# A histidine, a greasy helix and a scatter of charge: a nanobody on an IrrE-like domain

The most distinctive residue of this site is a histidine, the only one there. It sits in a loop just past the end of a helix, and its ring can stack, hydrogen-bond or carry a charge. Beside it lies a second helix that shows leucine and valine on one face, with aspartate, glutamine and lysine among them. A binder has to satisfy both kinds of surface at once.

The target is the IrrE N-terminal-like domain-containing protein, and the binder is a nanobody, which reaches it mainly through three loops, CDR1, CDR2 and CDR3. Every pose and every verdict on binding below comes from structure prediction; nothing has been measured.

Target sequence: MKFVIRDLVKQLCKKYNTNNPYELADYLKINILNWDLHEEINGFYKYEKRNRFIVINNNLSPSMQRTVCAHELGHAILHTHANTPFLRKNTFFSVDKLEIEANTFAALLLIDDTTINLGDTKACIAYKNNIPVELLEFYTFY

Starting nanobody: QVQLVESGGGLVQPGRSLRLSCAASGYIFGINAMAWYRQAPGKQRELVASIFEIGITLYADSVKGRFTISRDNGKNTVYLQMNSLKPEDTAVYYCNVNSGEYWGQGTQVTVSS

Computed backbone of the complex, before any changes:
């Protein structure tokens, strides 16, 4: 599954010439909404009346909003018609298959493999790519 | 409750073509990905081609330029056009829906002189 998601992300970024999740959502006609959500909820994905919505907690930092957007974009593409859970603060430790796949999608989308040097720690890679270090658990190194 | 019915397999000579079909029936809410996998004797099942609802297609390196995946969303059907078949393409071909959620029973493709 990780290799299928990796190839999907590569083809997606090649097709639209971007890895920016907001730009990809726009190209795919996915609606992005910024709402004031409870502090424990980072965002969620919703499919309703043939429309796809990504809802992002407006109170998050810009870097965290970008990470949430990428995660929910994963649901919009991989789990388009499924009911997916709210993305909560501790979701990176989830064993839920759908959440693992969305986190894998986000990691592969947001991490620029050209920033990775031999011997880099996960913390260094996360800093270089402006993402939570926990997301590195879902990245496949080649 | 979901059934995937593959068809179009058979015995063909090298260089010939086959077209595989897989129709999804039963109760399926939304199909976001359809794929073909294959398994040769003594080998692991491998992805051959995949097509996503968003129009992205993926192909194994061994079949690029020879195989084409397509889908008919109105019929919940995925197709695999296999051109320039080689003996190495001999395998059981499996239809797959929603990234491994549903699998077909498989159809044999044999490419032999």
């Amino acid at each position: 599954m990780k290799f299928v998601i990796r190839d999907l992300v590569k083809q997606l970024c090649k097709k639209y010439n971007t890895n920016n999740p907001y730009e990809l959502a726009d190209y795919l006609k996915i609606n992005i909404l910024n709402w004031d959500l409870h502090e424990e909820i980072n965002g969620f994905y919703k499919y309703e009346k043939r429309n796809r919505f990504i809802v992002i907690n407006n109170n998050l930092s810009p870097s965290m909003q970008r990470t949430v957007c990428a995660h929910e974009l994963g649901h919009a593409i991989l789990h388009t018609h499924a009911n997916t859970p709210f993305l909560r603060k501790n979701t990176f430790f989830s064993v839920d298959k759908l959440e693992i796949e969305a986190n894998t999608f986000a990691a592969l989308l947001l991490i620029d493999d050209t920033t990775i040097n031999l011997g880099d720690t996960k913390a260094c890679i996360a800093y270089k790519n402006n993402i939570p270090v926990e997301l590195l658990e879902f990245y496949t190194f080649y | 409750q979901v059934q995937l019915v593959e068809s179009g397999g058979g015995l063909v000579q090298p260089g010939r073509s086959l077209r595989l079909s897989c129709a999804a029936s039963g109760y399926i809410f939304g199909i976001n990905a359809m794929a073909w996998y294959r398994q040769a004797p003594g080998k692991q099942r491998e992805l051959v081609a995949s097509i996503f609802e968003i129009g992205i297609t993926l192909y194994a390196d061994s079949v690029k330029g020879r195989f084409t995946i397509s889908r008919d969303n109105g019929k919940n059907t995925v197709y695999l056009q296999m051109n320039s078949l080689k003996p190495e393409d001999t395998a059981v071909y499996y239809c797959n829906v929603n990234s491994g959620e549903y699998w077909g029973q498989g159809t044999q493709v044999t490419v032999s002189s």

Numbering runs sequentially along each chain, not by an antibody scheme. The histidine is H81 of the target, and the helix beside it carries V4, D7, L8, Q11 and K15. In the starting model, binder N32 in CDR1 hydrogen-bonds to the target backbone at I77 and L78. The rest is CDR2: E53 hydrogen-bonds to H81, F52 packs on L8, I54 on L28 and I77, I56 on L8, Q11 and K15, and L58 on D7, L8 and Q11. This design is the first baseline. Each candidate below is compared with the baseline of its moment and replaces it only if it is predicted to bind better.

## The leucine face of the helix

The first candidate, I31F + L58R, is predicted to be severely damaging, and the baseline stays. Binder L58 lies against D7, L8 and Q11 of the target, while I31 in CDR1 only grazes H81. With both changes in place, the model settles on no clear pose. A charged arginine probably suits the greasy L8 poorly, even with the acidic D7 nearby, but the pair does not show which change does the harm.

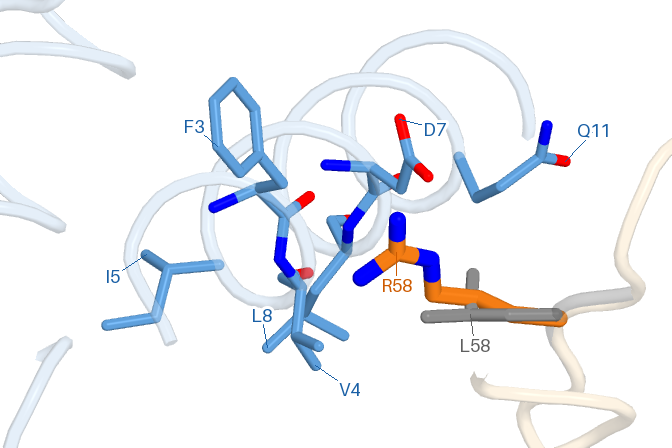
L58R laid onto the earlier design's pose, near target residues V4, D7, L8 and Q11; the old side chain is gray, the new one orange and the target blue. Dashes in these pictures mark polar contacts in a single prediction; the text goes by what most predictions agree on, which may be fewer bonds.

The next candidate, A33P + L58V, outperforms the baseline in silico, and both changes are carried forward. P33, in CDR1, now packs on L78, where A33 had no steady contact. V58 rests on V4 and D7 instead of D7, L8 and Q11. The binder also shifts: I31 gains R52 and T80, and F52 gains V4, while N32 loses its bonds to the I77 and L78 backbone and E53 loses H81. The gain may come from added nonpolar contact, though the two changes cannot be separated.

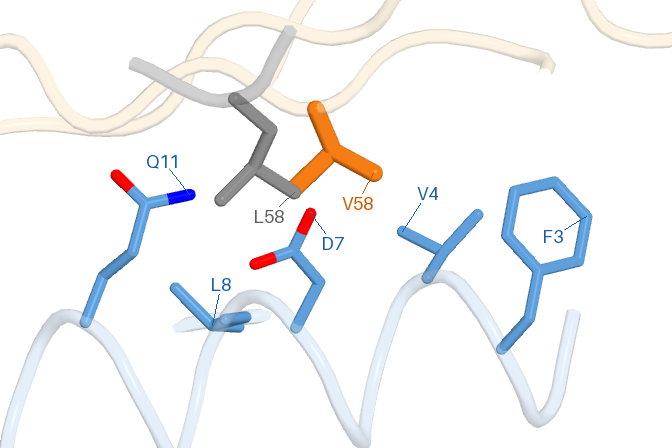
L58V beside target residues V4, D7, L8 and Q11.

I54G, a single change in CDR2, is predicted to boost binding, and it joins the baseline. In the shifted pose, I54 packs on K15, Y16 and L28 of the target. G54 gives up that side chain, and its backbone hydrogen-bonds to K15. Glycine's small size plausibly lets the loop come close enough for this.

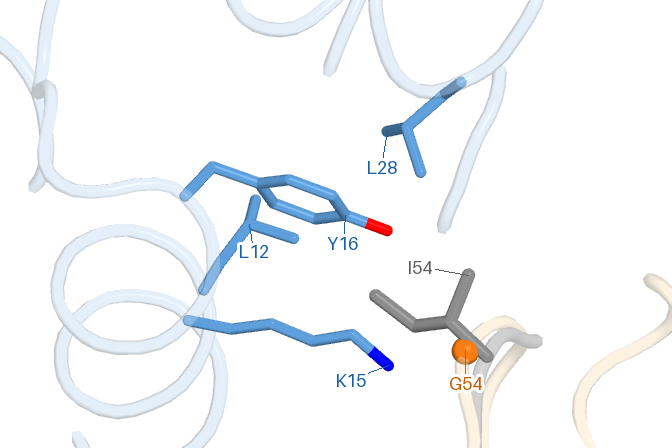
I54G beside target residues L12, K15, Y16 and L28.

## The third loop, between M1 and K97

N98F + E101D brings two changes to CDR3. Predicted binding is improved, and both are kept. N98 merely brushes L78, T80 and H81, whereas F98 packs on M1, V4 and L78, a nonpolar patch that should welcome an aromatic ring. E101 has no steady contact, but D101 forms a salt bridge with K97 of the target. Either change could account for the gain, or both.

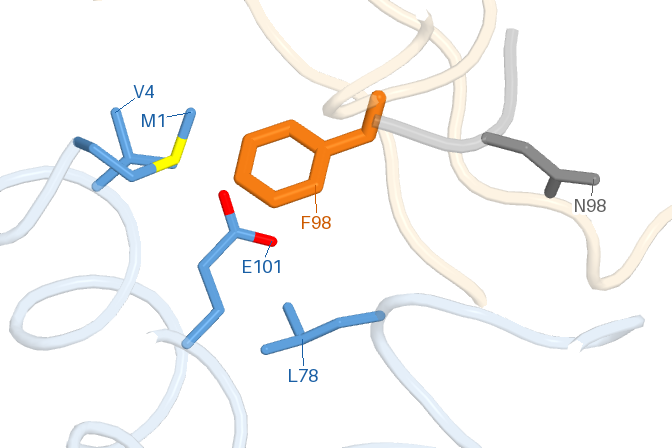
N98F, with the old binder laid onto the new pose, near target residues M1, V4, L78 and E101.

## The first loop, at R50 and H81

F29E is predicted to diminish binding sharply, so the baseline is unchanged. F29, in CDR1, packs on R50 of the target. E29 has no steady contact, and the whole binder takes up a different pose. A negative charge might be expected to attract R50, but here it does not make up for the lost aromatic surface.

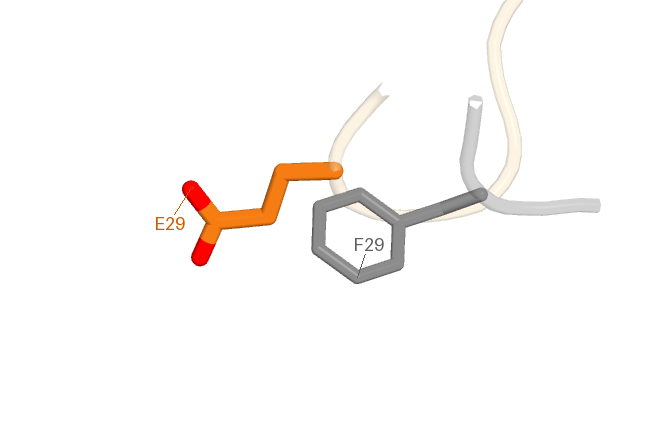
F29E, with the old binder laid onto the new pose; no target residue is close enough to be drawn.

F29E + N32H also falls far below the baseline in predicted binding and is set aside. E29 again finds no steady partner. N32, which in the baseline both hydrogen-bonds to H81 and packs on it, gives way to an H32 that makes only light contact with I77, L78 and H81. The pose shifts, so that I31 loses R52 and T80, and F52 trades V4 for I77. Since F29E alone is already predicted to be this harmful, the pair says little about N32H.

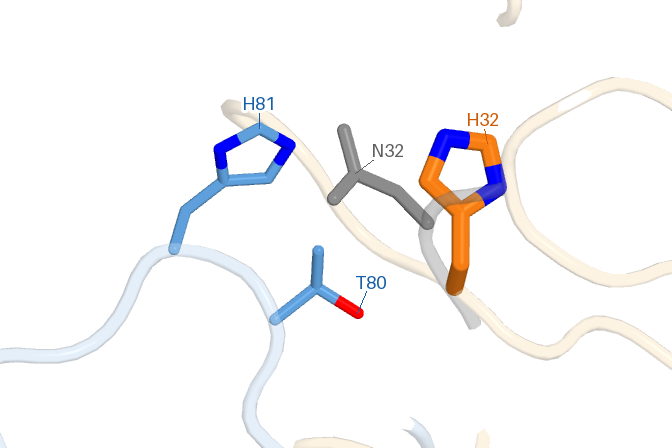
N32H, from the paired candidate, near target residues T80 and H81.

## The helix again, and the histidine

I56L + D101S is predicted to be highly damaging, and neither change is kept. I56, in CDR2, packs on L8, Q11 and L12 of the target; L56 keeps the two leucines but loses Q11. In CDR3, S101 cannot replace the salt bridge that D101 makes with K97, because serine carries no charge. That loss is a reasonable suspect, but the leucine may contribute.

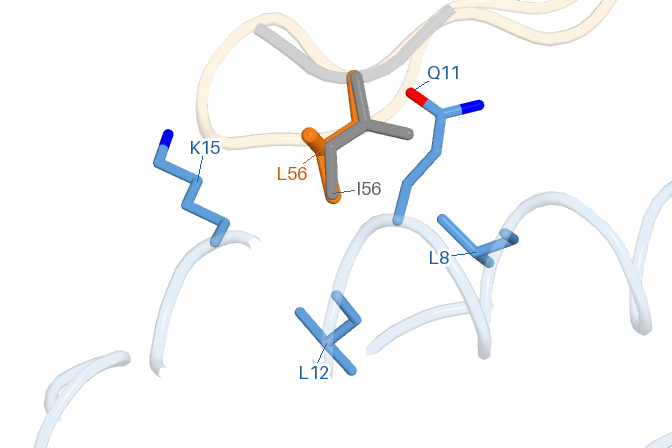
I56L beside target residues L8, Q11, L12 and K15.

N32H, now on its own, leaves predicted binding essentially unchanged, and the baseline keeps N32. The hydrogen bond to H81 disappears, but H32 packs on both T80 and H81. The aromatic contact may offset the lost bond.

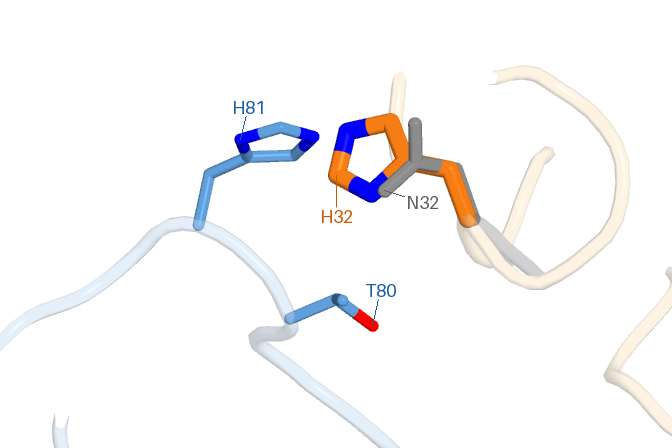
N32H as a single change, near target residues T80 and H81.

F29R + F98W underperforms by a wide margin in silico and is not adopted. W98 packs on the same M1, V4 and L78 as F98 does. R29 has no steady contact where F29 packs on R50, and two positive charges would be expected to repel. The contacts point toward position 29, though the pair does not prove it.

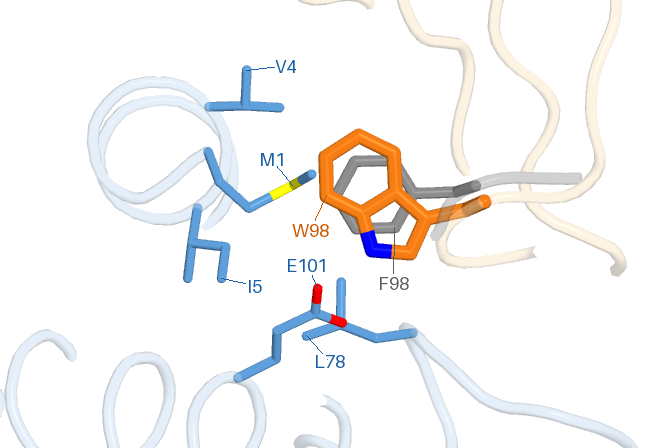
F98W beside target residues M1, V4, L78 and E101.

## The aromatic at the center of CDR2

Y27V + F52N is predicted to cost a great deal of binding, and the baseline stands. F52 packs on V4, L8 and L78 of the target, bridging its two greasy helices, while Y27 in CDR1 only skims R50. With both changed, no dependable pose emerges. Polar asparagine is a poor match for that nonpolar trio, but the part played by Y27V remains open.

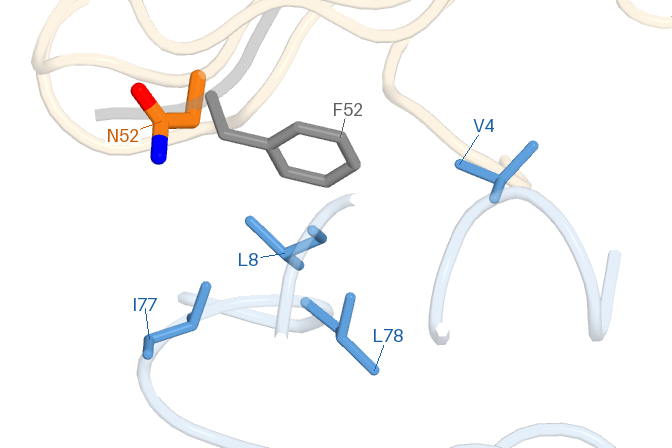
F52N laid onto the earlier design's pose, near target residues V4, L8, I77 and L78.

G54F + I56L is predicted to be strongly unfavorable, and neither change goes forward. F54 packs on K15 and L28, but the backbone hydrogen bond from G54 to K15 is gone. L56 keeps only L8 of the three residues I56 touches, and F52 loses V4. A bulky ring at position 54 probably crowds the loop, though the leucine could share the blame.

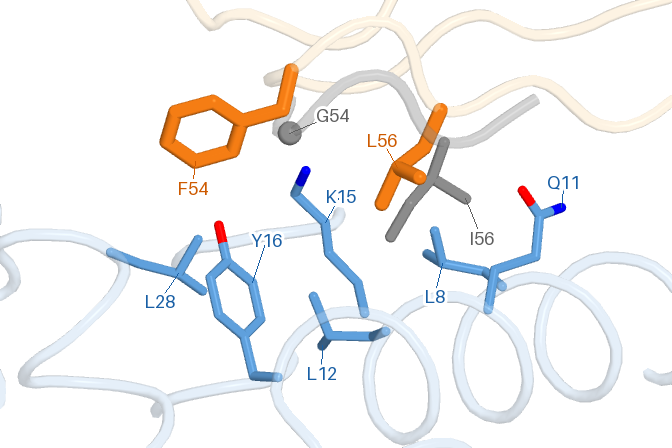
G54F and I56L beside target residues L8, Q11, L12, K15 and L28.

G100R, in CDR3, is predicted to be tolerated, with binding about the same, so the baseline is left as it is. G100 makes only slight contact with K97, and R100 makes no steady contact at all. With so little at stake here, a neutral result is unsurprising.

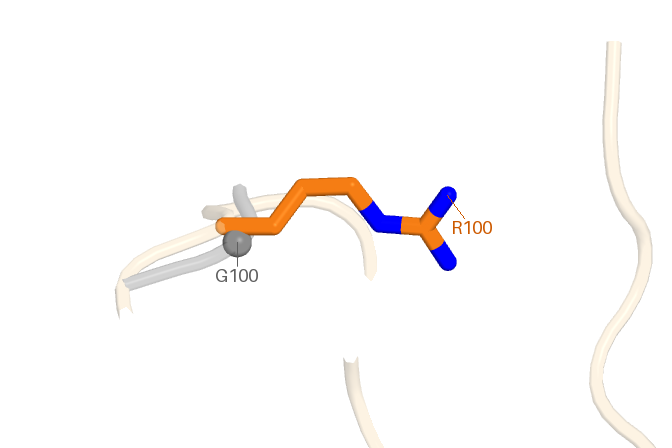
G100R in CDR3; no target residue is close enough to be drawn.

E53N + I56Q greatly reduces predicted binding, and both changes are dropped. E53 forms a salt bridge with R52 of the target and packs on L28, while I56 rests on L8, Q11 and L12. With both replaced, the model finds no reliable pose. Asparagine lacks the charge to pair with R52, and glutamine is more polar than the leucines favor; the two effects cannot be told apart.

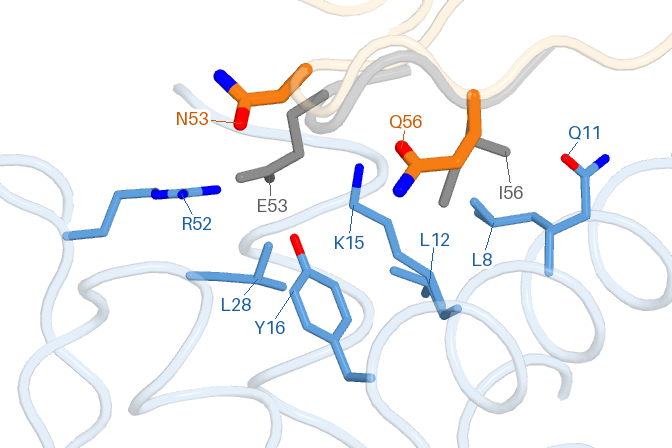
E53N and I56Q laid onto the earlier design's pose, near target residues L8, Q11, L12, L28 and R52.

Y59W + G100A is also predicted to be very damaging, and the baseline holds. Y59, at the end of CDR2, makes passing contact with F3 of the target, and W59 makes no steady contact. A100 just reaches M1, where G100 touches K97. The pose shifts, but these small contacts do not explain so large a drop.

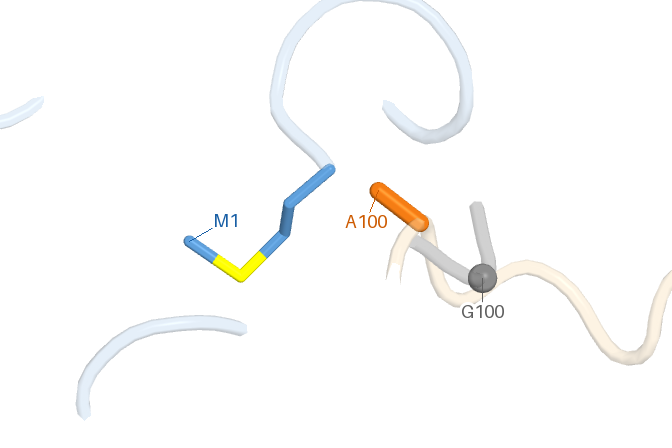
G100A, with the old binder laid onto the new pose, near target residue M1.

F52T tests the central aromatic alone. It is predicted to diminish binding severely, and F52 stays. Without the ring that packs on V4, L8 and L78, the model no longer gives a trustworthy pose. Threonine is probably too small and too polar to fill the space.

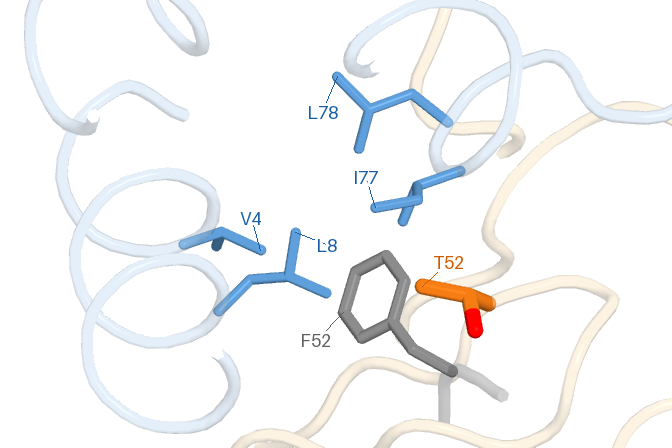
F52T beside target residues V4, L8, I77 and L78.

## The edge of the first loop

F29W + G54N reduces predicted binding, though less drastically than many changes here, and the baseline is retained. W29 leaves R50 and makes faint contact with H81. N54 loses the backbone bond to K15 and only glances against L28 and R52. The binder sits in a different pose, so the loss cannot be assigned to either change.

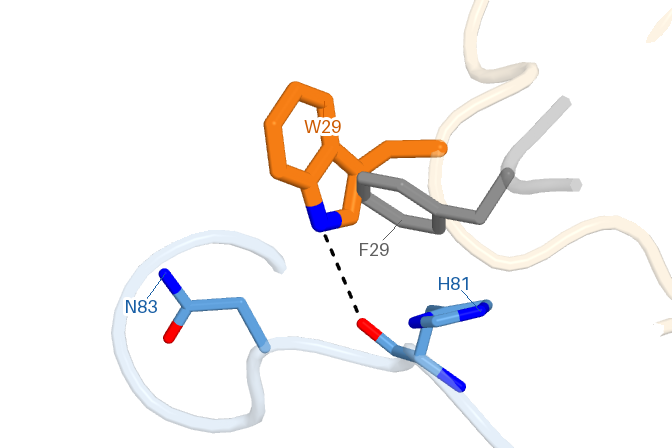
F29W, with the old binder laid onto the new pose, near target residues H81 and N83.

F29Q is predicted to be markedly harmful by itself, and F29 remains. Q29 has no steady contact, and the pose is again a different one. Glutamine is uncharged, so the loss of aromatic packing on R50 seems a better explanation than charge alone.

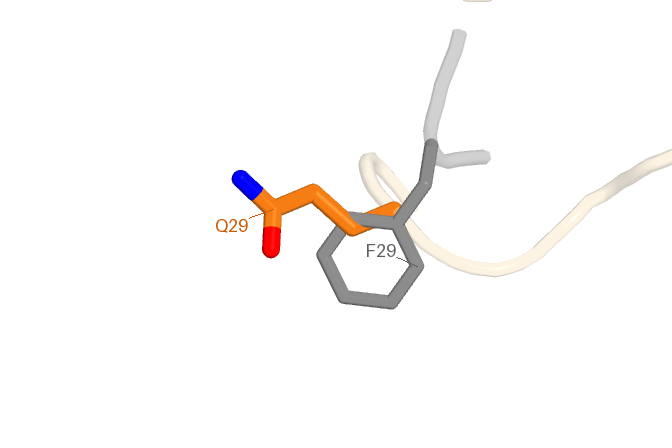
F29Q, with the old binder laid onto the new pose; no target residue is close enough to be drawn.

Y27Q is likewise predicted to weaken binding heavily, and Y27 is kept. Y27 has only a slight contact with R50, and Q27 has none that is steady. The pose shifts and E53 loses L28. The direct contacts are too few to account for the size of the effect; Y27 may matter more for the shape of its own loop.

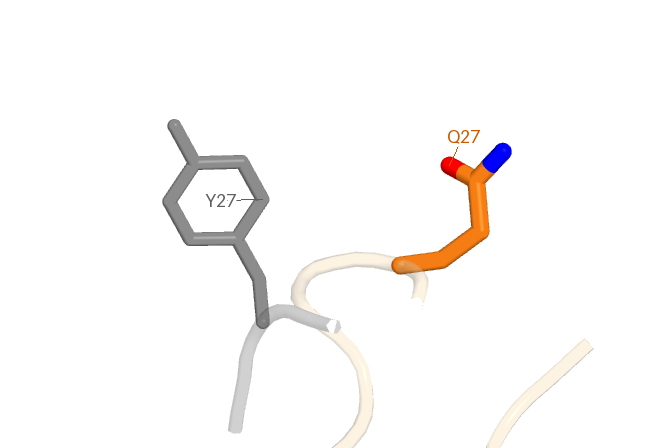
Y27Q, with the old binder laid onto the new pose; no target residue is close enough to be drawn.

## The whole interface

The best design overall is the baseline that includes A33P, I54G, L58V, N98F and E101D. It is predicted to bind far better than the starting nanobody, with a confidently modelled interface.

Final nanobody: QVQLVESGGGLVQPGRSLRLSCAASGYIFGINPMAWYRQAPGKQRELVASIFEGGITVYADSVKGRFTISRDNGKNTVYLQMNSLKPEDTAVYYCNVFSGDYWGQGTQVTVSS

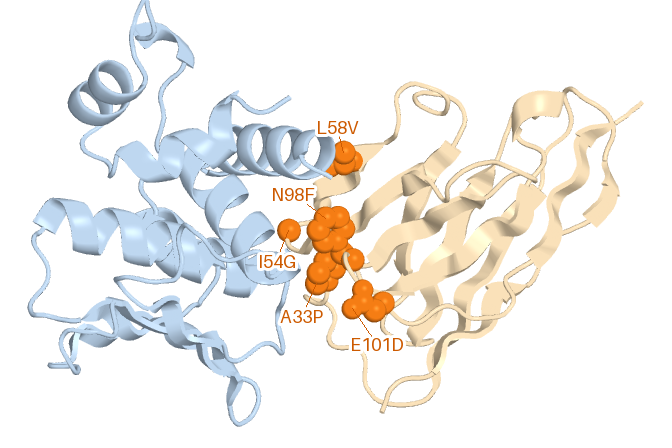
The whole final complex, with the target pale blue, the binder pale orange and the side chains that differ from the start shown as orange spheres.

## What this target wants from a binder

The predictions favor a greasy core flanked by well-placed polar and charged contacts. At the center, position 52 wants a large aromatic: F52 packs on V4, L8 and L78, and threonine alone is enough to undo the model. F98 extends this core to M1. Tryptophan makes the same contacts there, but was tried only alongside a harmful change at position 29. Position 58 appears to suit a compact nonpolar side chain such as valine, and position 56 an isoleucine, although its alternatives were only tested in pairs.

Around the core, F29 is the side chain to keep against R50: glutamate and glutamine each fail alone, and arginine and tryptophan fail in pairs. Y27 is also worth keeping, for reasons the contacts leave unclear. Position 54 favors glycine, whose backbone reaches K15. Acidic side chains look right at 53, facing R52, and at 101, facing K97, though neither has been tested alone. At H81, asparagine and histidine at position 32 serve about equally well, and position 100 accepts arginine without gain.

What the predictions advise against is polar replacement of the central aromatic, loss of the phenylalanine at R50, and bulk at position 54. Whether any of these designs truly binds remains to be tested.